Engineer: A tyrosine sits among aliphatic side chains on our target, a co-chaperone DjlA N-terminal domain-containing protein from Fulvivirgaceae.

The target: MDQISTMSQHYQCSLLYLVKLLIDVDGITDERELRALYLIRETEEISDAVFMAFEDKIRGMTEREVYDAAMSELQLCSSSEKLNVFALLYKMSEVDGRVDIKEIKLLLYAIKSAGVAFDEVVTRAKSTPSLVI

The starting minibinder: SEEELEEAERELARRRERYTAQFRREYRNLQGEEDEEDDGEGFEDALRFFLDILDSILERRLRRVRRRLRQ

Predicted complex (target, then binder):
Amino acid sequence: MDQISTMSQHYQCSLLYLVKLLIDVDGITDERELRALYLIRETEEISDAVFMAFEDKIRGMTEREVYDAAMSELQLCSSSEKLNVFALLYKMSEVDGRVDIKEIKLLLYAIKSAGVAFDEVVTRAKSTPSLVI
Amino acid sequence: SEEELEEAERELARRRERYTAQFRREYRNLQGEEDEEDDGEGFEDALRFFLDILDSILERRLRRVRRRLRQ
């Protein structure tokens, strides 16, 4: 059946879960992070309907449940998809021009848990377009 | 002016030092609960990752300063 579509769904879901966790880590939502999220949605072809369904789904989920779901989806992604997810999170963490250690710690936790090498994430991130407009 | 650029560079260097020290303190707390026996190599990899992001942010700020001064 539609296996390519299924793999794209795992990538999109893991990306959305992790971006949401990153934005919410300190309880303050920055306008630049919201704009970067819209750019990610556009470039990764995540429709408004898909995003709204995602938001409805996580509304009843704890932070721990969102993280576990993200890691479960990430396990079904290819190595290249995992690197793209983390590269986008790297680029997301730099959008507001300030250093947020809580965000970076979340990213370190997720990368280590996924079994992905930190230096491969950095390499991919350096070839990934900036999310700062 | 050259003085404004040099001051901006010194301020960014001071920020880099402060953030590095804060990361070192917070990482030690994290590591003490998860991985007590393997602190040397894991810390170095994590520190390198942190510094890459930090330097990216600081370099972008420095480029903006340079651009304004060249007008």
């Amino acid at each position: 059946m539609d296996q390519i579509s299924t793999m794209s769904q795992h990538y999109q879901c893991s990306l959305l879960y992790l971006v949401k966790l990153l934005i919410d880590v300190d309880g303050i939502t920055d306008e630049r992070e919201l704009r970067a999220l819209y750019l990610i949605r556009e470039t990764e072809e995540i429709s408004d309907a898909v995003f709204m369904a995602f938001e409805d789904k996580i509304r009843g989920m704890t932070e721990r449940e969102v993280y576990d779901a993200a890691m479960s989806e990430l396990q079904l992604c290819s190595s290249s998809e995992k690197l793209n997810v983390f590269a986008l999170l790297y680029k997301m963490s730099e959008v507001d021009g300030r250093v947020d250690i809580k965000e970076i710690k979340l990213l370190l936790y997720a990368i280590k848990s996924a079994g992905v090498a930190f230096d491969e994430v950095v390499t991919r991130a350096k070839s990934t377009p900036s999310l700062v407009i | 002016s050259e003085e404004e650029l040099e001051e901006a560079e010194r301020e960014l260097a001071r920020r880099r030092e402060r953030y590095t020290a804060q990361f070192r303190r917070e990482y030690r707390n994290l590591q003490g609960e998860e991985d007590e026996e393997d602190d040397g190599e894991g810390f170095e990899d994590a520190l390198r990752f942190f510094l890459d992001i930090l330097d990216s942010i600081l370099e972008r700020r420095l480029r903006r300063v340079r651009r304004r001064l060249r007008q």

Analyst: That is the target's Tyr90, which faces the binder's second helix. All structures and binding effects here are computed, not measured. Substituted residues are always the binder's, and their partners the target's.

Engineer: The first trial is Q31M/R60E. Gln31, in helix 1, has no steady partner; Arg60, in helix 2, salt-bridges Glu94 and hydrogen-bonds Ser130. How does recognition change?

Analyst: Predicted recognition improves, making this the parent sequence. Met31 grazes Lys112 and Glu60 rests against Val132. The salt bridge seems dispensable, though neither substitution can be credited alone.

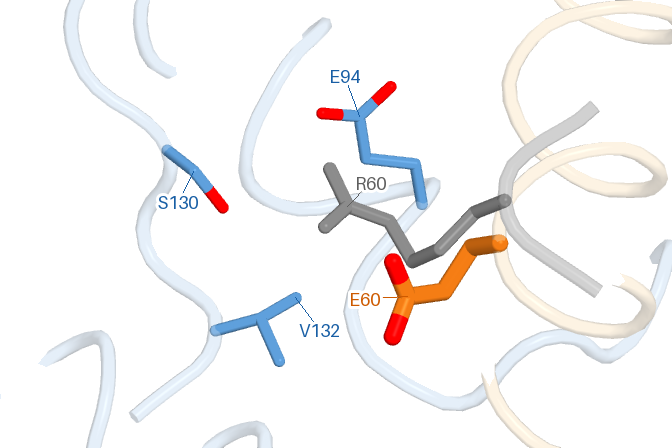
R60E near target Glu94, Ser130 and Val132, with the old side chain gray, the new orange and target residues blue. Throughout, dashed lines are the polar contacts of just the one model drawn; the text follows the consensus of the predictions, so the two can differ.

Engineer: In D45G/A46T, both helix 2 residues start against Phe118, Asp45 only lightly. Upgrade or downgrade?

Analyst: A large predicted downgrade, with no reliable bound arrangement. Glycine and β-branched threonine both favor helices less, which may unsettle this stretch.

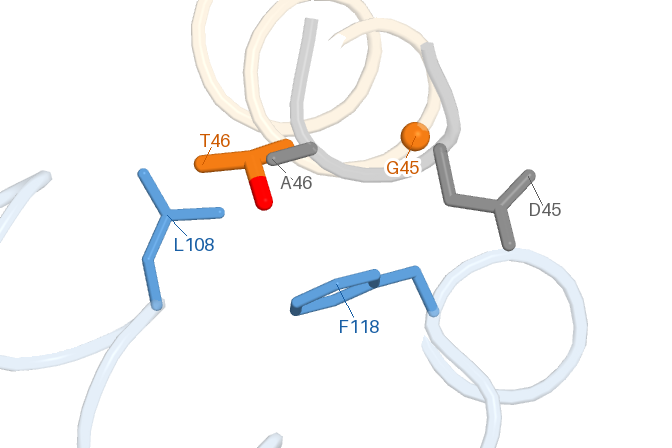
D45G/A46T laid onto the earlier design's pose, beside target Leu108 and Phe118.

Engineer: F49Y changes a helix 2 ring surrounded by Tyr90, Leu107, Leu108, Ile111, Phe118, Val121 and Val122. Does the binder become less sticky?

Analyst: Yes, far less in the prediction, and its placement becomes uncertain. This greasy pocket probably has neither room nor a partner for a hydroxyl.

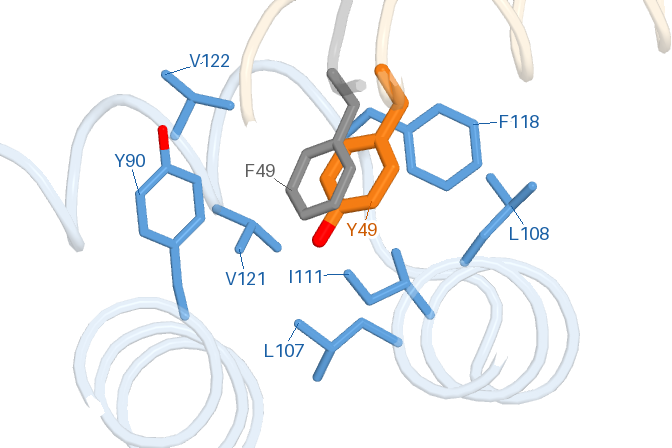
F49Y among target Tyr90, Leu107, Leu108, Ile111, Phe118, Val121 and Val122.

Engineer: With A46S/E60V, Ala46 starts against Phe118 and Glu60 against Val132. What happens to recognition?

Analyst: It is predicted to improve, and both substitutions carry forward. Ser46 brushes Leu108 and Phe118, while Val60 nestles against Glu94, Gly97 and Val132. Removing a negative charge beside Glu94 while adding compact packing is a plausible reason.

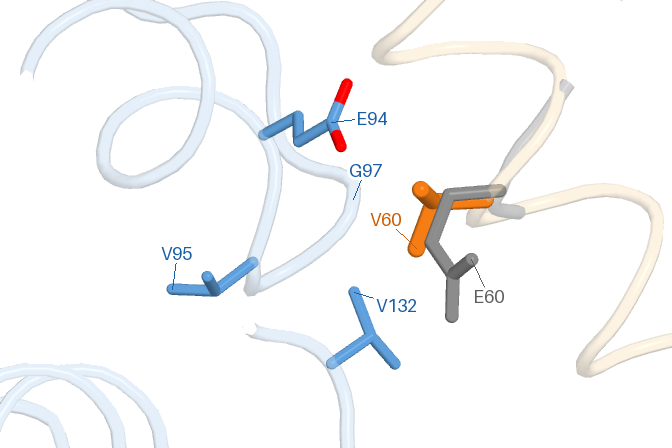
E60V beside target Glu94, Val95, Gly97 and Val132.

Engineer: L58H/R61E replaces helix 2's Leu58, which leans on Val99, and Arg61, which hydrogen-bonds the Gly97 backbone. Is that an upgrade?

Analyst: A predicted downgrade, so the parent sequence stays. His58 and Glu61 only skim those partners. Weaker hold on this target loop apparently outweighs a new salt bridge from binder Asp35 to Lys112.

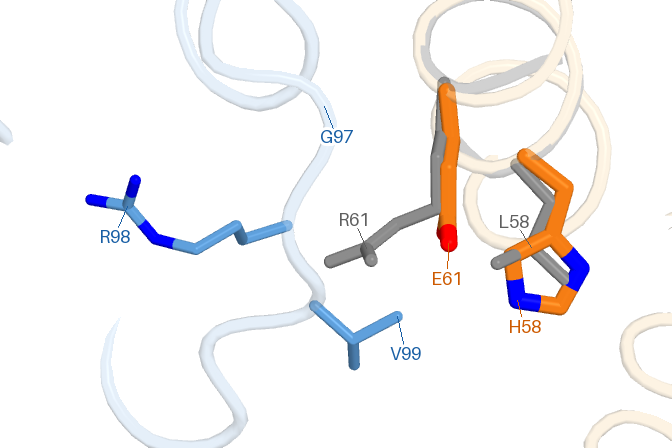
L58H/R61E near target Gly97, Arg98 and Val99.

Engineer: Consider R64Y, further along helix 2. Arg64 touches Arg32 and Asp96 and hydrogen-bonds the Val95 and Asp96 backbones. Less sticky?

Analyst: No, stickier in the model, and it joins the parent sequence. Tyr64 keeps the Val95 bond and lies against Arg32, Asp96 and Val132; binder Asp52 gains a hydrogen bond to Tyr90. Ending the repulsion with the target's Arg32 probably helps.

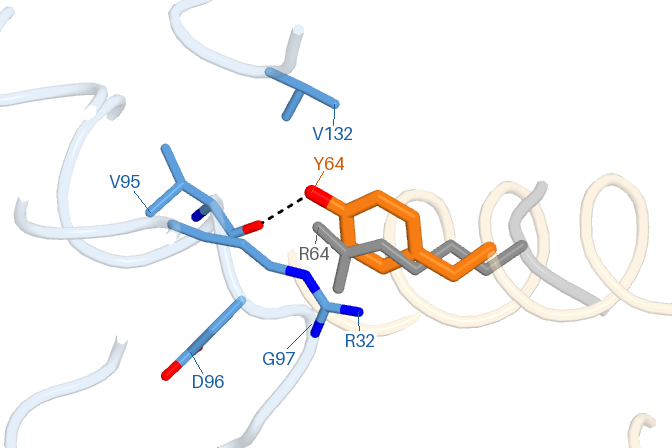
R64Y among target Arg32, Val95, Asp96, Gly97 and Val132.

Engineer: For S46P/L58V, Ser46 lightly touches Leu108 and Phe118, and Leu58 meets Val99. How is recognition altered?

Analyst: Predicted recognition worsens sharply. Pro46 contacts Phe118, but Val58 loses Val99, and binder Tyr64 leaves Arg32 and Asp96. Proline may distort the helix, and valine may be too short.

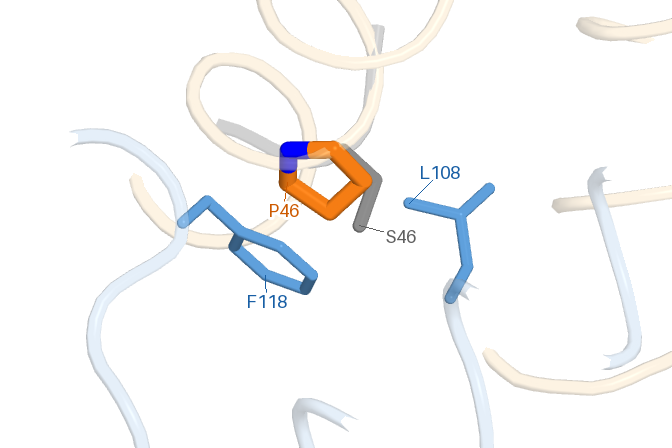
S46P beside target Leu108 and Phe118.

Engineer: Y64M/R67H swaps that tyrosine, lying against Arg32, Asp96 and Val132, and Arg67, which hydrogen-bonds the Ile133 backbone near the helix end. Up or down?

Analyst: Neither; a predicted sideways move, which isn't kept. Met64 grazes Arg32, Asp96 and Gly97, His67 has no steady partner, and binder Asp35 pairs with Lys112. Perhaps being uncharged matters more at 64 than being aromatic.

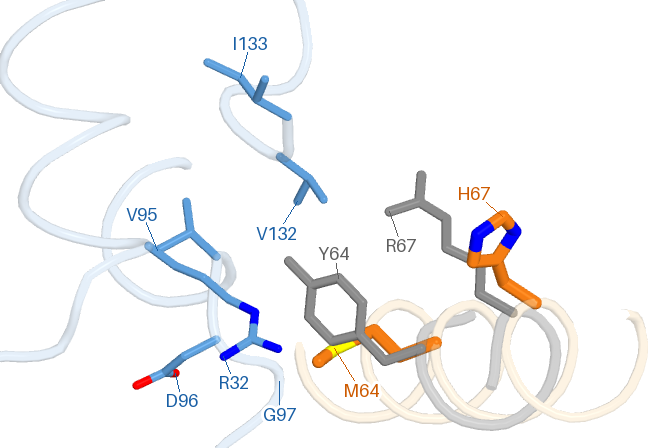
Y64M/R67H near target Arg32, Val95, Asp96, Gly97, Val132 and Ile133.

Engineer: In F49I/R61L, Phe49 starts in its hydrophobic pocket and Arg61 against Gly97. Does stickiness fall?

Analyst: Yes, predicted stickiness falls greatly, and no dependable complex emerges. Isoleucine probably cannot fill the pocket like a flat ring, although Leu61 may share the blame.

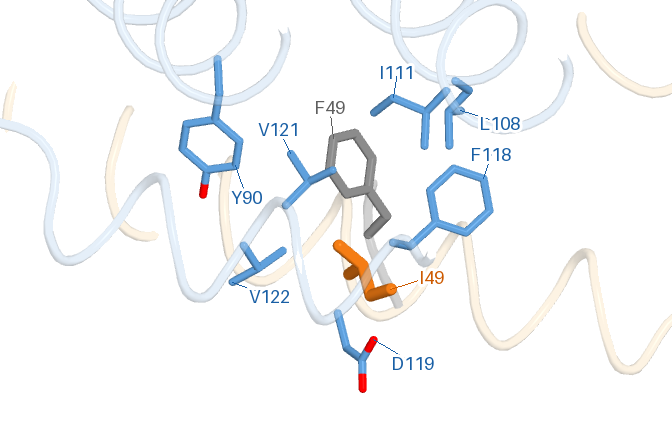
F49I laid onto the earlier design's pose, near target Tyr90, Leu108, Ile111, Phe118, Val121 and Val122.

Engineer: Take D52L/V60Y. Asp52, in helix 2, hydrogen-bonds Tyr90, touches Val122 and salt-bridges Lys126; Val60 meets Glu94, Gly97 and Val132. What becomes of recognition?

Analyst: It is predicted to worsen greatly, with no trustworthy placement. Leucine cannot reproduce aspartate's polar side-chain bonds, and tyrosine may crowd valine's niche. Either could be responsible.

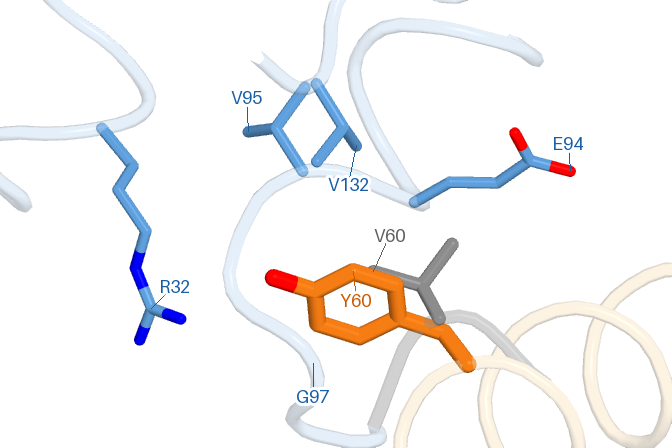
V60Y near target Arg32, Glu94, Val95, Gly97 and Val132.

Engineer: Y19L/S56R involves both helices. Tyr19 covers Val99 and Ile101, while Ser56 touches Tyr90 and hydrogen-bonds Glu94. Upgrade or downgrade?

Analyst: A steep predicted downgrade. Leu19 retains only Val99, Arg56 loses the Glu94 bond, and binder Phe49 loses Val121. Arginine may be too bulky here, though this trial cannot separate the substitutions.

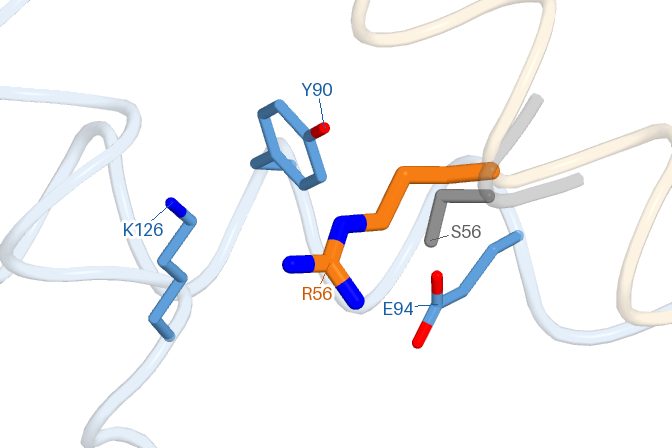
S56R beside target Tyr90, Glu94 and Lys126.

Engineer: With Y19W/R67L, Tyr19 again starts on Val99 and Ile101, and Arg67 on the Ile133 backbone. Is the binder less sticky?

Analyst: Yes, much less, by prediction. Trp19 keeps both partners, Leu67 has none, and binder Leu58 loses Val99. The larger ring may displace its neighbors, but the contacts don't explain so large a drop.

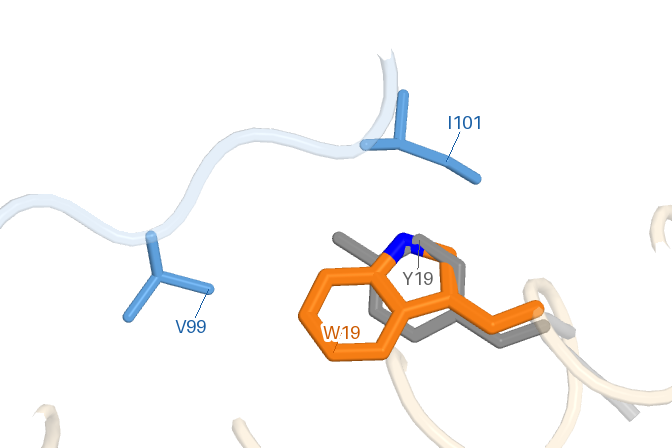
Y19W near target Val99 and Ile101, with the old binder laid onto the new pose.

Engineer: R15E/Y19L alters helix 1, where Arg15 lacks a steady partner and Tyr19 meets Val99 and Ile101. How does recognition respond?

Analyst: Predicted recognition improves, giving a new parent sequence. Glu15 brushes Val99, and Leu19 holds both of tyrosine's partners. Leucine may suit this aliphatic patch, though Glu15 could contribute. It also makes Arg56 the likelier culprit in Y19L/S56R.

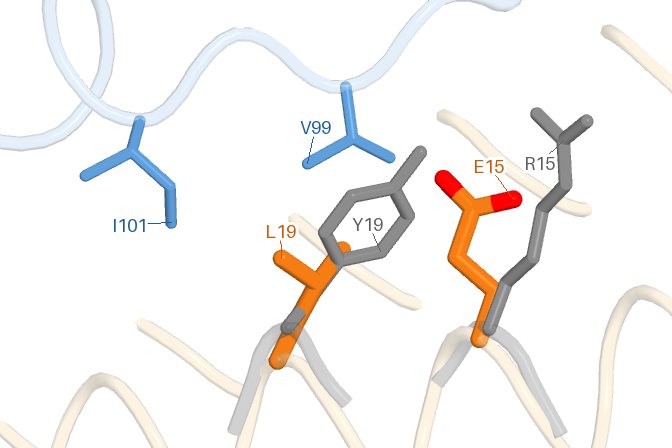
R15E/Y19L beside target Val99 and Ile101.

Engineer: I53L changes a helix 2 residue lying against Tyr90 and Ile104. Is it an upgrade?

Analyst: A sideways move in the model, so Ile53 stays. Leucine reaches the same partners, suggesting that either hydrophobic shape fits.

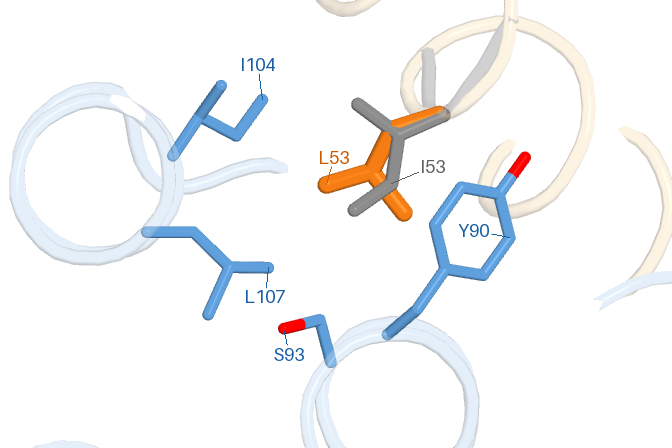
I53L among target Tyr90, Ser93, Ile104 and Leu107.

Engineer: I53L/R63H revisits that Tyr90 and Ile104 contact and replaces helix 2's Arg63, which skims Ser130 and Val132. Less sticky?

Analyst: No, about equally sticky as modelled, and neither substitution is kept. Leu53 packs as before and adds a backbone hydrogen bond with Tyr90; His63 grazes only Val132. Position 63 seems peripheral.

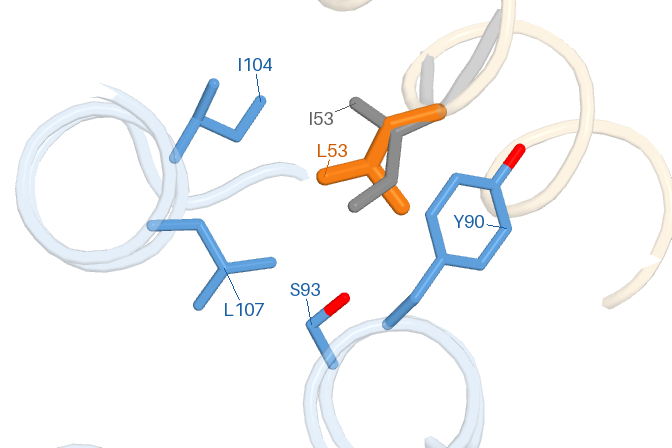
I53L, from the paired variant, beside target Tyr90, Ser93, Ile104 and Leu107.

Engineer: F49R replaces the ring enclosed by Tyr90, Phe118 and their aliphatic neighbors. What does that do to recognition?

Analyst: Predicted recognition worsens drastically. Arg49 reaches only Leu108 and Phe118, and binder Phe23 loses Leu108. Burying a charge in this pocket is probably too costly.

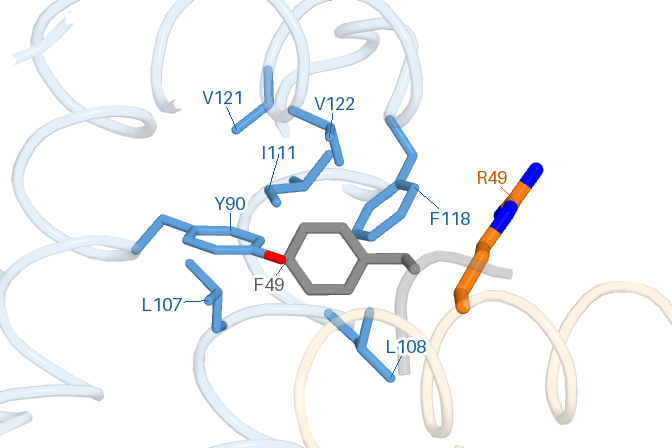
F49R among target Tyr90, Leu107, Leu108, Ile111, Phe118, Val121 and Val122.

Engineer: Which design comes out best overall?

Analyst: The one carrying R15E/Y19L/Q31M/A46S/R60V/R64Y. It is predicted to bind far better than the start, with a confidently modelled interface.

Its sequence: SEEELEEAERELARERERLTAQFRREYRNLMGEEDEEDDGEGFEDSLRFFLDILDSILEVRLRYVRRRLRQ

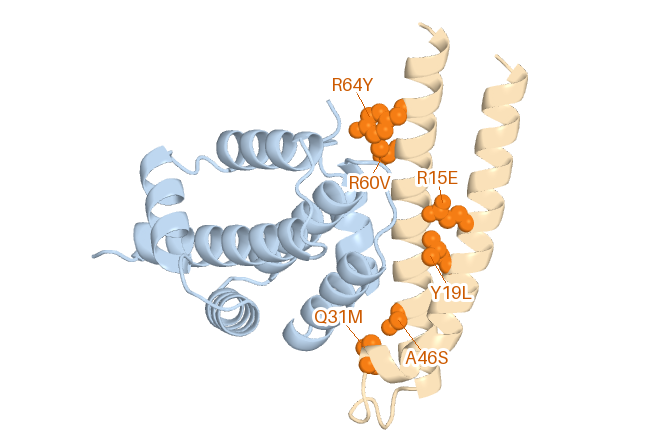
The final complex, with the target pale blue, the binder pale orange and side chains that differ from the start as orange spheres.

Engineer: What does this target want from a binder?

Analyst: The predictions favor phenylalanine at binder position 49 above all, filling the pocket beside target Tyr90 and Phe118. Around it they favor isoleucine or leucine at 53, aspartate at 52 for Tyr90 and Lys126, and a small serine at 56 for Glu94. Along the target's Gly97 to Ile101 stretch, they favor leucines at 19 and 58, isoleucine at 57, compact valine at 60 and arginine at 61. Opposite target Arg32, they favor an uncharged residue such as tyrosine at 64.

They disfavor a hydroxyl or charge at 49 and positive charge at 64. Less certainly, since those substitutions came in pairs, they argue against isoleucine at 49, bulky side chains at 56, large rings at 19 and 60, and helix-weakening residues at 45 and 46.